Let's begin with the starting design, a nanobody of 114 residues, and how it sat on its target, a ubiquitin-like domain-containing protein from Paenibacillaceae.

The target sequence: MIFLYVYEQGNPPALCLPVNPEDKWAEFKQVIGGLYKLNADEAKMTYFDEPFTPQDDRTLAELGIKHKGLLKIVG

The starting nanobody: DVQLQESGGGLVQAGGSLRLSCAASGSILSMIAVGWWRQAPGKEREFVARIYKGDITSLADSVKGRFTISIDSAENTLALQMNRLKPEDTAVYYCFAFDDDEYWGQGTQVTVSS

Folding the sequences together gives this model.
Amino acid sequence: MIFLYVYEQGNPPALCLPVNPEDKWAEFKQVIGGLYKLNADEAKMTYFDEPFTPQDDRTLAELGIKHKGLLKIVG
Amino acid sequence: DVQLQESGGGLVQAGGSLRLSCAASGSILSMIAVGWWRQAPGKEREFVARIYKGDITSLADSVKGRFTISIDSAENTLALQMNRLKPEDTAVYYCFAFDDDEYWGQGTQVTVSS
């Protein structure tokens, strides 16, 4: 289990989410969509302020997400 | 401060079913995540199932199709329905909740005999 910080631009504070590195993006994006009431497929995101364009079939680990990572929803 | 208490563990034959319950002193629906983890003797505690705030669920691959996680909001309890149990499911099962701090129950023993 690792912790991922998720932040919606202009909407503090960040949430700290317990996640598993093995989780697939297809499943985890539903968590983001449900928590922020948005369409995760259409949301623009950054990871540590770098553009982040995930694929549904990749794990969080394969996407480079690490413990105490910062995922921002920017648009 | 949230206190968690598991119940429903016991001895069951392979192929059988058990239902675990976790009572919470605070609102389960207000947690960012609630779930179940387990620890077999000599192994690290491992993820079993989790519900994120709302109804977004995740299960470990080893239990998909056999276990179901649910919340009873009226009773403020978290449940784990375990079907088609196997000897490798034998472990102490822990209730877990997270909001800003981690909350863990004391655990309930599940033993699956062949």
């Amino acid at each position: 289990m690792i912790f991922l910080y998720v932040y919606e631009q202009g909407n503090p504070p960040a949430l700290c989410l317990p996640v598993n590195p093995e989780d697939k993006w297809a499943e985890f994006k539903q968590v983001i969509g449900g928590l922020y009431k948005l369409n995760a497929d259409e949301a623009k995101m950054t990871y540590f302020d770098e553009p982040f364009t995930p694929q549904d079939d990749r794990t969080l680990a394969e996407l480079g997400i690490k413990h105490k990572g910062l995922l921002k929803i920017v648009g | 401060d949230v206190q968690l208490q598991e119940s429903g563990g016991g001895l069951v034959q392979a192929g059988g079913s058990l239902r675990l319950s976790c009572a919470a002193s605070g609102s389960i629906l207000s947690m960012i995540a609630v779930g179940w983890w387990r620890q077999a003797p000599g192994k690290e505690r491992e993820f079993v199932a989790r519900i994120y705030k709302g109804d977004i669920t995740s299960l470990a691959d080893s239990v998909k199709g056999r276990f179901t996680i649910s919340i009873d909001s009226a009773e403020n309890t978290l449940a784990l329905q375990m079907n088609r149990l196997k000897p490798e499911d034998t472990a102490v099962y822990y209730c877990f909740a997270f909001d800003d701090d981690e909350y863990w129950g004391q655990g309930t023993q599940v033993t699956v005999s062949s």

Every structure and every effect on binding here came from computer prediction, presumably a reasonable guess but never a measurement. Residues are numbered sequentially along each chain, not by an antibody scheme.

The binder's CDR1 and CDR3 lay over the target's strands, with Ala33 against target Pro18 and Phe98 across target Phe3, Cys16 and Pro18. In CDR2, Arg50 formed a salt bridge with target Asp23, Tyr52 hydrogen-bonded to the backbone of Pro18, and Lys53 and Ile56 reached a target helix. The framework joined in too: Trp37 met target Met1, Phe47 met Asn20, and Lys64 paired with Glu27.

Each step changed the best design so far, which I'll call the working design.

## Step 1: I32V, S58R, F98K

These changes touched all three CDRs. Ile32 had grazed target Cys16, Leu17 and Pro18, Ser58 had grazed Asp23, and Phe98 had covered Phe3, Cys16 and Pro18. With all three, the complex was predicted to be less stable, so the starting design stayed. The variant could not be placed reliably. A charged lysine on a nonpolar patch was a plausible cause, though it was not tested alone.

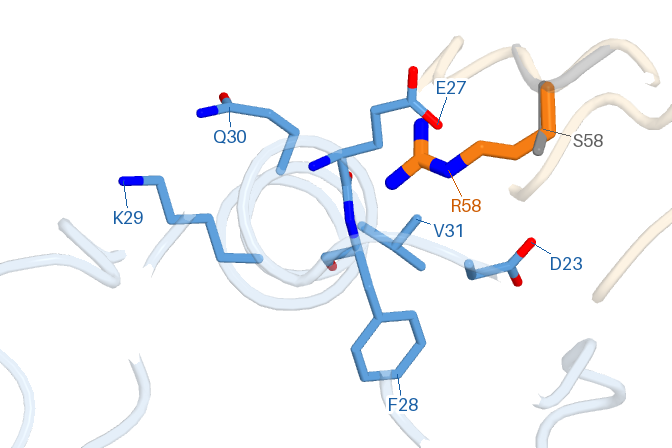
S58R laid onto the earlier pose near target Asp23, Glu27 and Val31, with the old side chain gray, the new one orange and the target's residues blue. Each close-up shows one of several predicted models, with close polar atoms joined by dashes; a bond that most other predictions lack is treated as absent in the text.

## Step 2: K53L, I56V, S58I

Here everything was in CDR2. Lys53 had rested against target Leu35 and Ile56 against Gln30 and Val31, while Ser58 only skimmed Asp23. Together the changes seemed to help predicted binding, and this became the working design. Leu53 kept the Leu35 contact, Val56 met target Val31 and Gly34, and Ile58 reached Val31. The helix's nonpolar face probably suited these greasier partners.

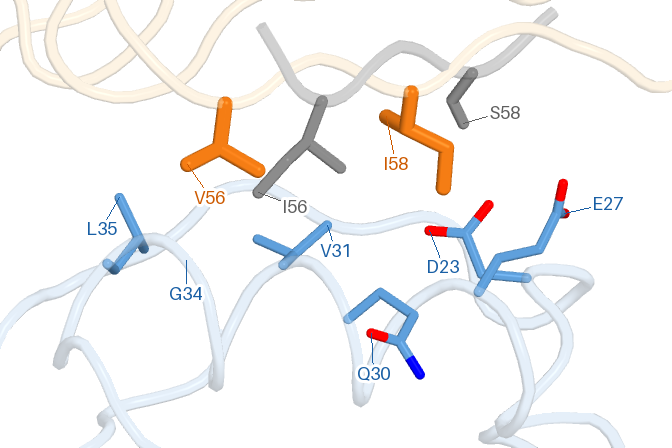
I56V and S58I beside target Asp23, Gln30, Val31 and Gly34.

## Step 3: I28L, V56W, D101E

Val56 had touched target Val31 and Gly34; neither Ile28 in CDR1 nor Asp101 in CDR3 had a lasting contact. The modelled complex was likely tighter than with the working design, and all three changes were carried forward. Trp56 touched the same helix residues, while Leu28 and Glu101 stayed off the target. The broad ring may have covered more of the helix, but its share of the gain was unknown.

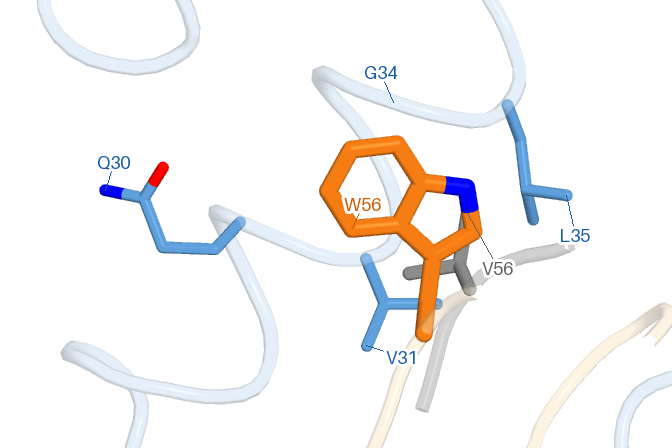
V56W beside target Gln30, Val31, Gly34 and Leu35.

## Step 4: D55G

Asp55, in CDR2, had made no consistent contact with the target. The predicted effect of D55G on binding was strongly favorable, and it was kept. Gly55 made no contact either, but its surroundings shifted. Binder Trp56 traded target Gly34 for Gln30, Ile58 gained Asp23, and Tyr52 lost Leu17. Binder Asp61 also no longer sat close to the like charge of target Glu27. Glycine allows backbone angles that other residues resist, so it may have let the loop settle more comfortably.

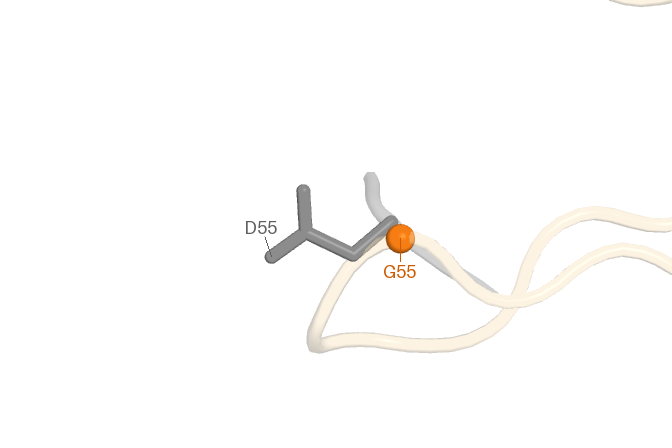
D55G, with no target residue close enough to be drawn.

## Step 5: R50V, F96Y

Arg50 had leaned on target Val19, hydrogen-bonded to Asn20 and paired with Asp23. Phe96, in CDR3, had touched Met1 and Pro18. With both changes, the complex was expected to be much less stable, and they were dropped. No dependable binding arrangement emerged. Valine could supply neither of arginine's polar interactions, and tyrosine brought a hydroxyl to a nonpolar spot; either might have mattered.

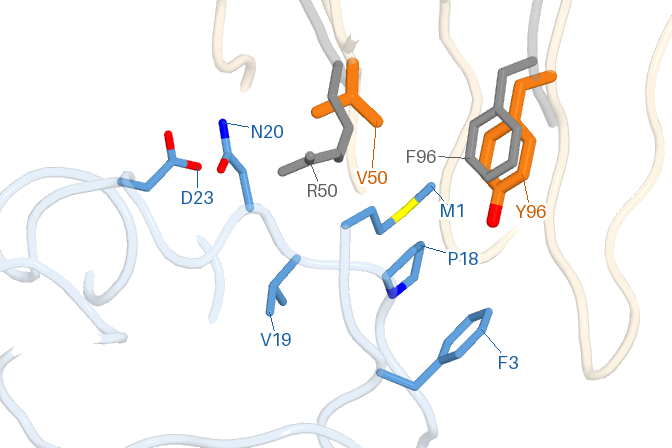
R50V and F96Y near target Met1, Pro18, Val19, Asn20 and Asp23.

## Step 6: R50K, Y52F

Arg50 had engaged target Val19, Asn20 and Asp23, while Tyr52 had bonded to the Pro18 backbone and rested on Val31. The pair seemed to hurt predicted binding badly and was not kept. Yet Lys50 preserved the Asn20 bond and the Asp23 salt bridge, and bonded to the Pro18 backbone itself. Phe52 lay against Pro18 and Val31, but had no hydroxyl to bond with. Lysine apparently could not make up for what the pair removed.

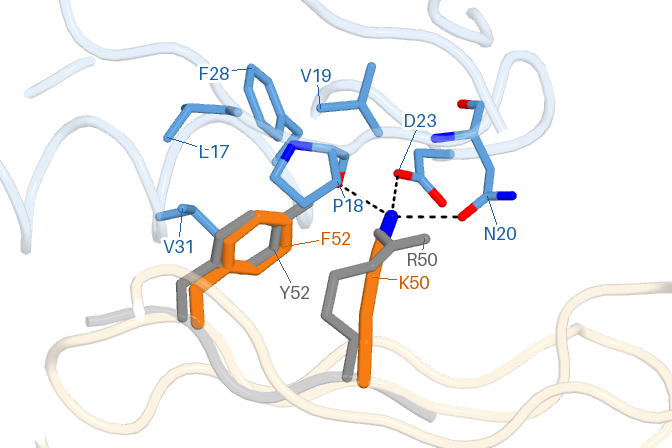
R50K and Y52F beside target Pro18, Asn20, Asp23 and Val31.

## Step 7: A33G, R50K

Lysine again replaced the arginine facing target Asn20 and Asp23, this time alongside a change to Ala33, which had sat against Pro18. The modelled complex was likely far looser than with the working design, which stood. The binder's position became uncertain. Glycine removed a methyl group from against the proline ring, and lysine offered fewer hydrogen-bond donors than arginine, but their effects could not be separated.

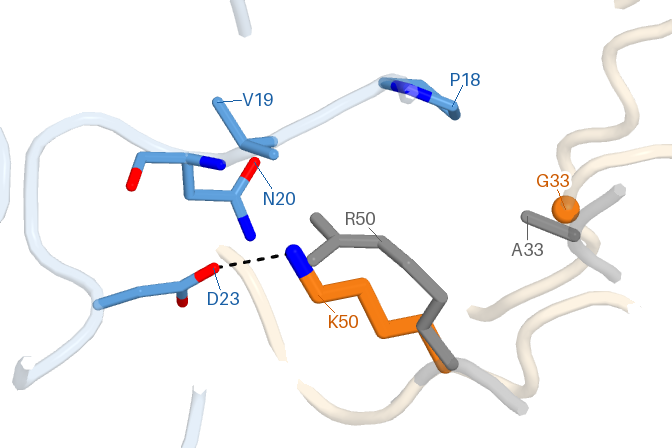
A33G and R50K near target Pro18, Val19, Asn20 and Asp23.

## Step 8: R50Y, Y52F, L53R

In CDR2, Arg50 had held target Asn20 and Asp23, Tyr52 the Pro18 backbone, and Leu53 the side chain of Leu35. The computed effect on binding was severely detrimental, and the changes were discarded. There was no trustworthy structure to inspect. Chemically, the set removed the salt bridge and the tyrosine's backbone bond while putting a charge beside a leucine, and any of these could have contributed.

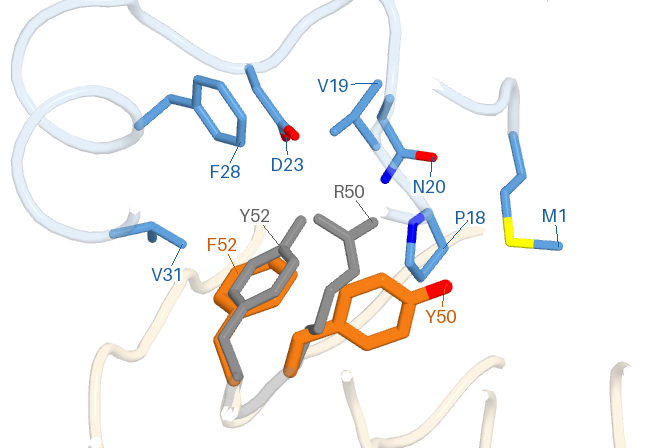
R50Y and Y52F laid onto the earlier pose near target Pro18, Asn20, Asp23 and Val31.

## Step 9: A33V, Y52E, F98W

Ala33, Tyr52 and Phe98 had all met target Pro18, with Tyr52 also touching Val31 and Phe98 reaching Phe3 and Cys16. With these replacements, the complex was predicted to be far less stable, so none was kept. The prediction did not settle on a placement. Larger side chains may have crowded the proline, and glutamate would normally be unable to donate the tyrosine's hydrogen bond.

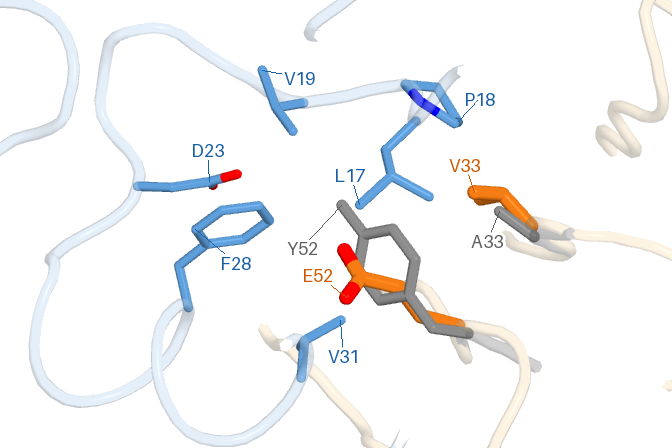
A33V and Y52E laid onto the earlier pose near target Leu17, Pro18 and Val31.

## Step 10: I58S

This change restored the original serine where Ile58 had nestled among target Asp23, Glu27, Phe28 and Val31. It seemed to hurt predicted binding greatly, and isoleucine stayed. The serine variant had no reliable fit. As a lone change it told us something specific: this site probably needed nonpolar bulk that a small, polar side chain could not provide.

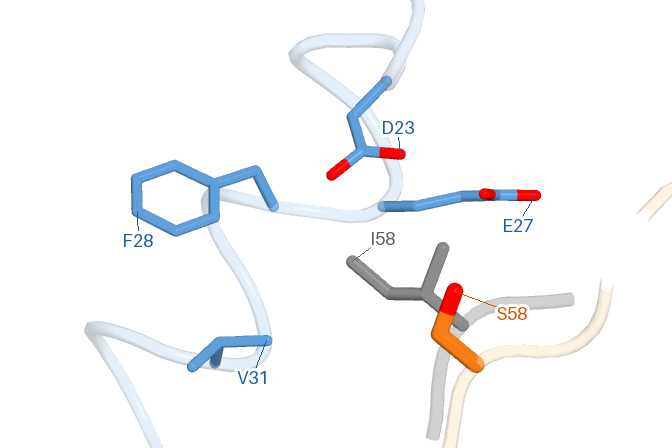
I58S near target Asp23, Glu27, Phe28 and Val31.

## Step 11: Y52T, W56L

Both of these CDR2 rings had touched target Val31, with Tyr52 also bonding to the Pro18 backbone and Trp56 meeting Gln30. The modelled complex was likely much looser than with the working design, and both rings stayed. The variant's placement was doubtful. Threonine has a hydroxyl, but probably on too short a side chain to reach the same backbone; leucine's part was unclear.

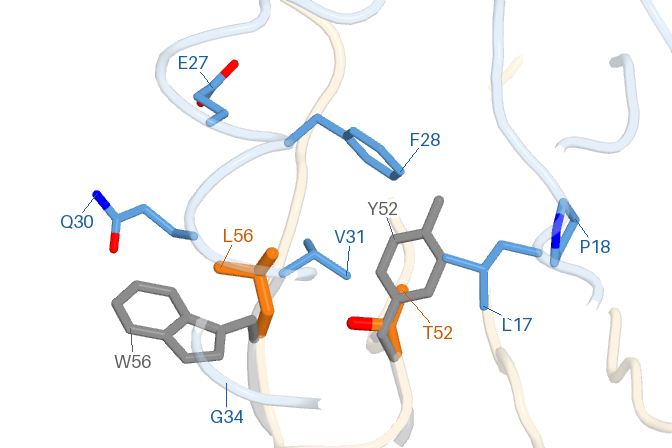
Y52T and W56L laid onto the earlier pose near target Pro18, Gln30 and Val31.

## Step 12: A33L, F96L, F98L

Leucine went into three positions around target Pro18. Ala33, Phe96 and Phe98 had each touched that proline, with Phe96 also on Met1 and Phe98 on Phe3 and Cys16. The predicted effect was strongly detrimental, and the working design was unchanged. No convincing complex emerged. All three positions remained nonpolar, which suggested that shape mattered: perhaps the flat rings were missed, or Leu33 was too large.

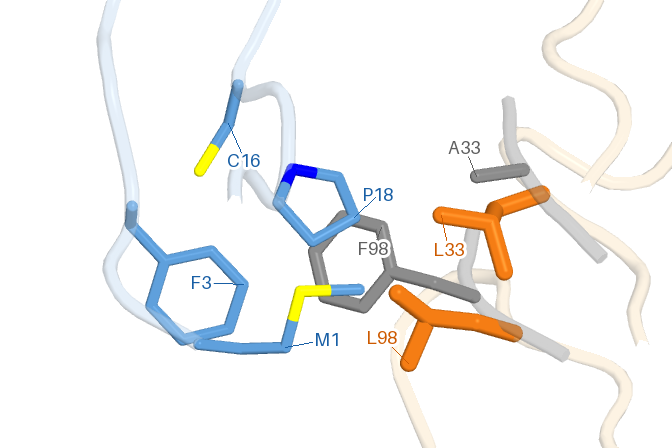
A33L and F98L near target Met1, Phe3, Cys16 and Pro18.

## Step 13: I58V

This change trimmed one carbon from Ile58, which had lain against target Asp23, Glu27, Phe28 and Val31. With valine, the complex was expected to be much less stable, so isoleucine was retained. Val58 only brushed Asp23, Glu27 and Val31, and no longer reached Phe28. Taken with the serine result, this suggested that the site needed isoleucine's reach as well as its nonpolar character.

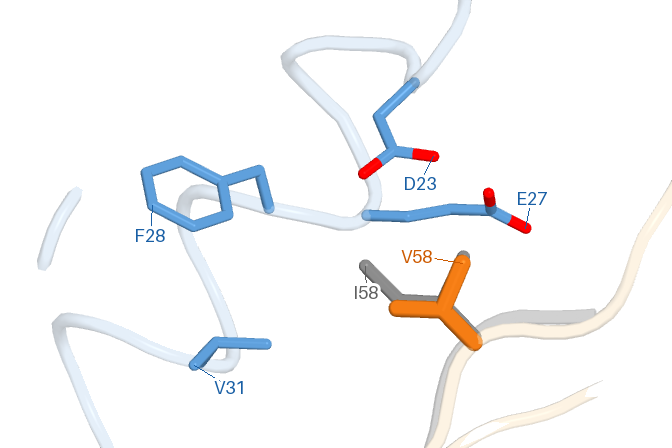
I58V beside target Asp23, Glu27, Phe28 and Val31.

## Step 14: Y52F

Now Y52F came alone, removing just the hydroxyl from the residue that had bonded to the target's Pro18 backbone and touched Val31. The change seemed to hurt predicted binding severely and was dropped. Even with the ring intact, the binder could not be positioned with any certainty. The hydrogen bond was therefore probably an anchor, and its loss might have been enough to explain steps 6 and 8.

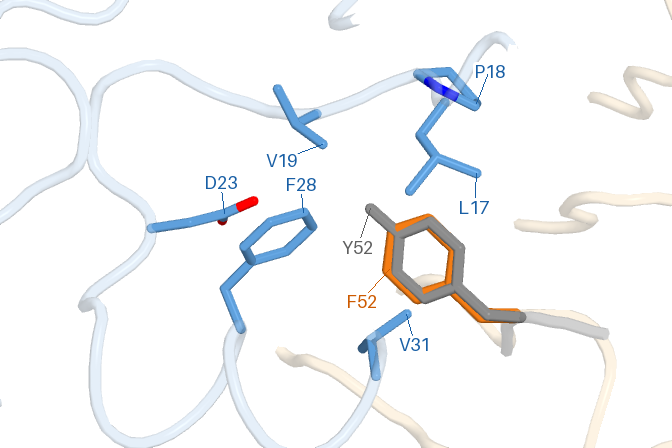
Y52F near target Leu17, Pro18, Val19 and Val31.

## Step 15: A33W, Y52I

Ala33 had sat against target Pro18, and Tyr52 had linked that residue's backbone to Val31. The modelled complex was likely far looser than with the working design, so neither change survived. Its geometry was unresolved. Isoleucine could not make the tyrosine's hydrogen bond, and tryptophan may have been too bulky for alanine's place.

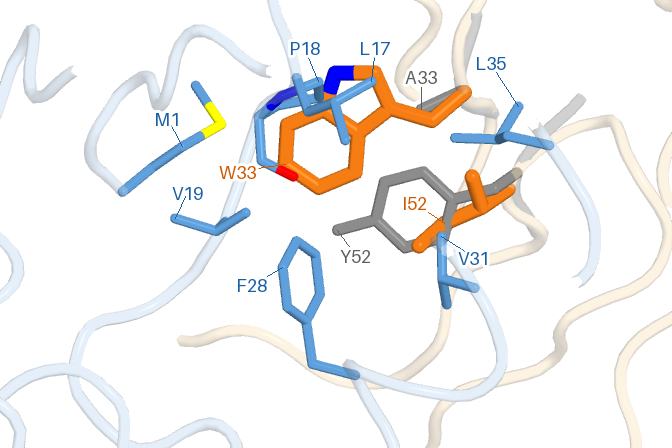
A33W and Y52I laid onto the earlier pose near target Leu17, Pro18 and Val31.

## Step 16: R50G, Y52N, E102D

Arg50 had engaged target Val19, Asn20 and Asp23, Tyr52 had held Pro18 and Val31, and Glu102 in CDR3 had rested on Phe3. The computed effect of shortening all three was heavily detrimental, and the set was rejected. No reliable contacts could be read. Losing both arginine and tyrosine probably stripped out the polar center of the interface, leaving little to be learned about Asp102.

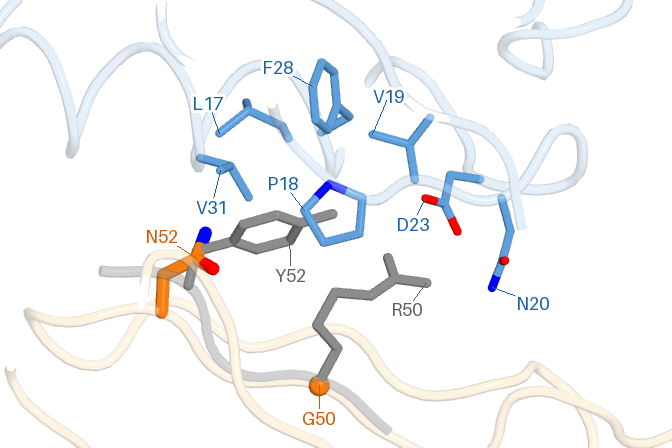
R50G and Y52N laid onto the earlier pose near target Pro18, Asn20 and Asp23.

## Step 17: W56V, D99L

Trp56 had touched target Gln30 and Val31, while Asp99 in CDR3 had no lasting contact. With both changes, the complex was predicted to be more stable, and this became the working design. Val56 kept the same partners, and Leu99 stayed off the target. Elsewhere, binder Glu102 gained target Met1 and Ile58 lost Phe28. These contacts did not clearly explain the gain, but a large ring at position 56 was apparently dispensable.

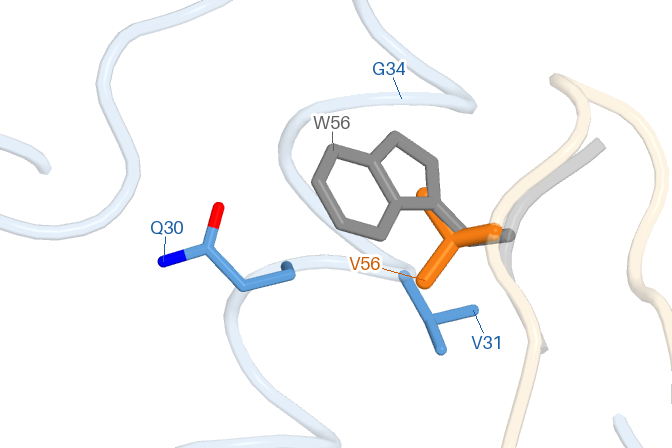
W56V beside target Gln30, Val31 and Gly34.

## Step 18: Y52N, V56Y, F98V

Tyr52 had held target Pro18 and Val31, Val56 had met Gln30 and Val31, and Phe98 had spanned Phe3, Cys16 and Pro18. The changes seemed to hurt predicted binding badly and were not adopted. The variant lacked a credible placement. The missing Tyr52 bond and reduced cover over the strands were likelier causes than the ring at position 56, where tryptophan had been accommodated.

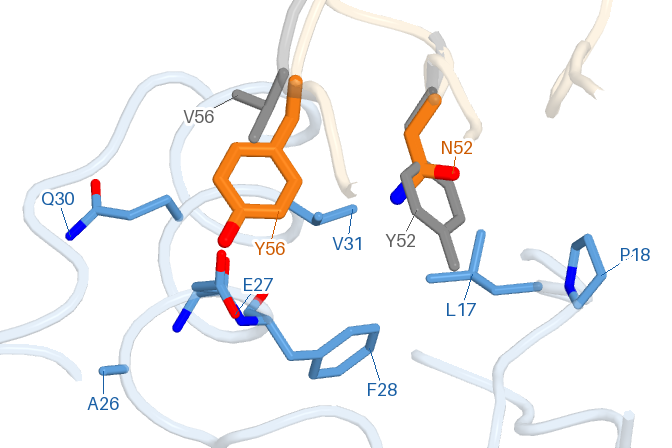
Y52N and V56Y laid onto the earlier pose near target Pro18, Gln30 and Val31.

## Step 19: V56I, I58S, F96L

Val56 had touched target Gln30 and Val31, Ile58 had met Asp23, Glu27 and Val31, and Phe96 had rested on Met1 and Pro18. The modelled complex was likely much looser than with the working design, which remained in place. Where this variant sat was uncertain. I58S had been very costly by itself in step 10, so it may have accounted for this result too.

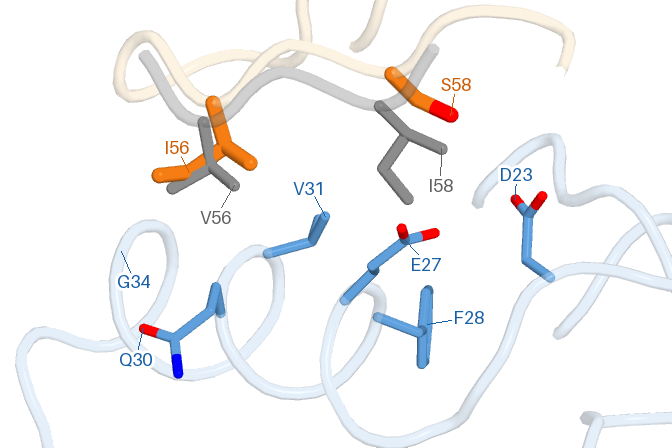
V56I and I58S near target Asp23, Glu27, Gln30 and Val31.

## What this target wants

The best design overall came from step 17. It carried I28L, K53L, D55G, I56V, S58I, D99L and D101E, had a confidently modelled interface, and was predicted to bind far better than the start.

Its sequence: DVQLQESGGGLVQAGGSLRLSCAASGSLLSMIAVGWWRQAPGKEREFVARIYLGGVTILADSVKGRFTISIDSAENTLALQMNRLKPEDTAVYYCFAFLDEEYWGQGTQVTVSS

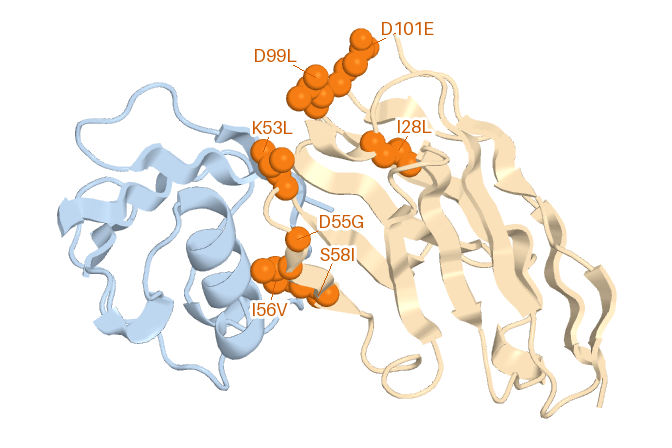
The whole final complex, with the target pale blue, the binder pale orange and the side chains that differ from the start as orange spheres.

So what did the predictions favor? The clearest evidence came from single changes. They favored tyrosine at binder position 52, with its hydroxyl bonded to the target's Pro18 backbone, and isoleucine at 58, reaching Asp23, Glu27 and Val31. They also favored glycine over aspartate at 55, although it never steadily touched the target.

The rest came from grouped changes and was less certain. The predictions favored keeping Arg50 opposite target Asn20 and Asp23, and surrounding Pro18 with the small Ala33 and the aromatic Phe96 and Phe98. Along the target's helix they favored nonpolar side chains, with Leu53 on Leu35 and either valine or tryptophan at 56. The framework contacts of Trp37, Phe47 and Lys64 persisted but were never tested.

What they argued against was removing the Tyr52 hydroxyl, shortening Ile58 and, more tentatively, replacing Arg50 or reshaping the side chains around target Pro18. Even a change of one oxygen or one carbon carried a large predicted cost at this interface.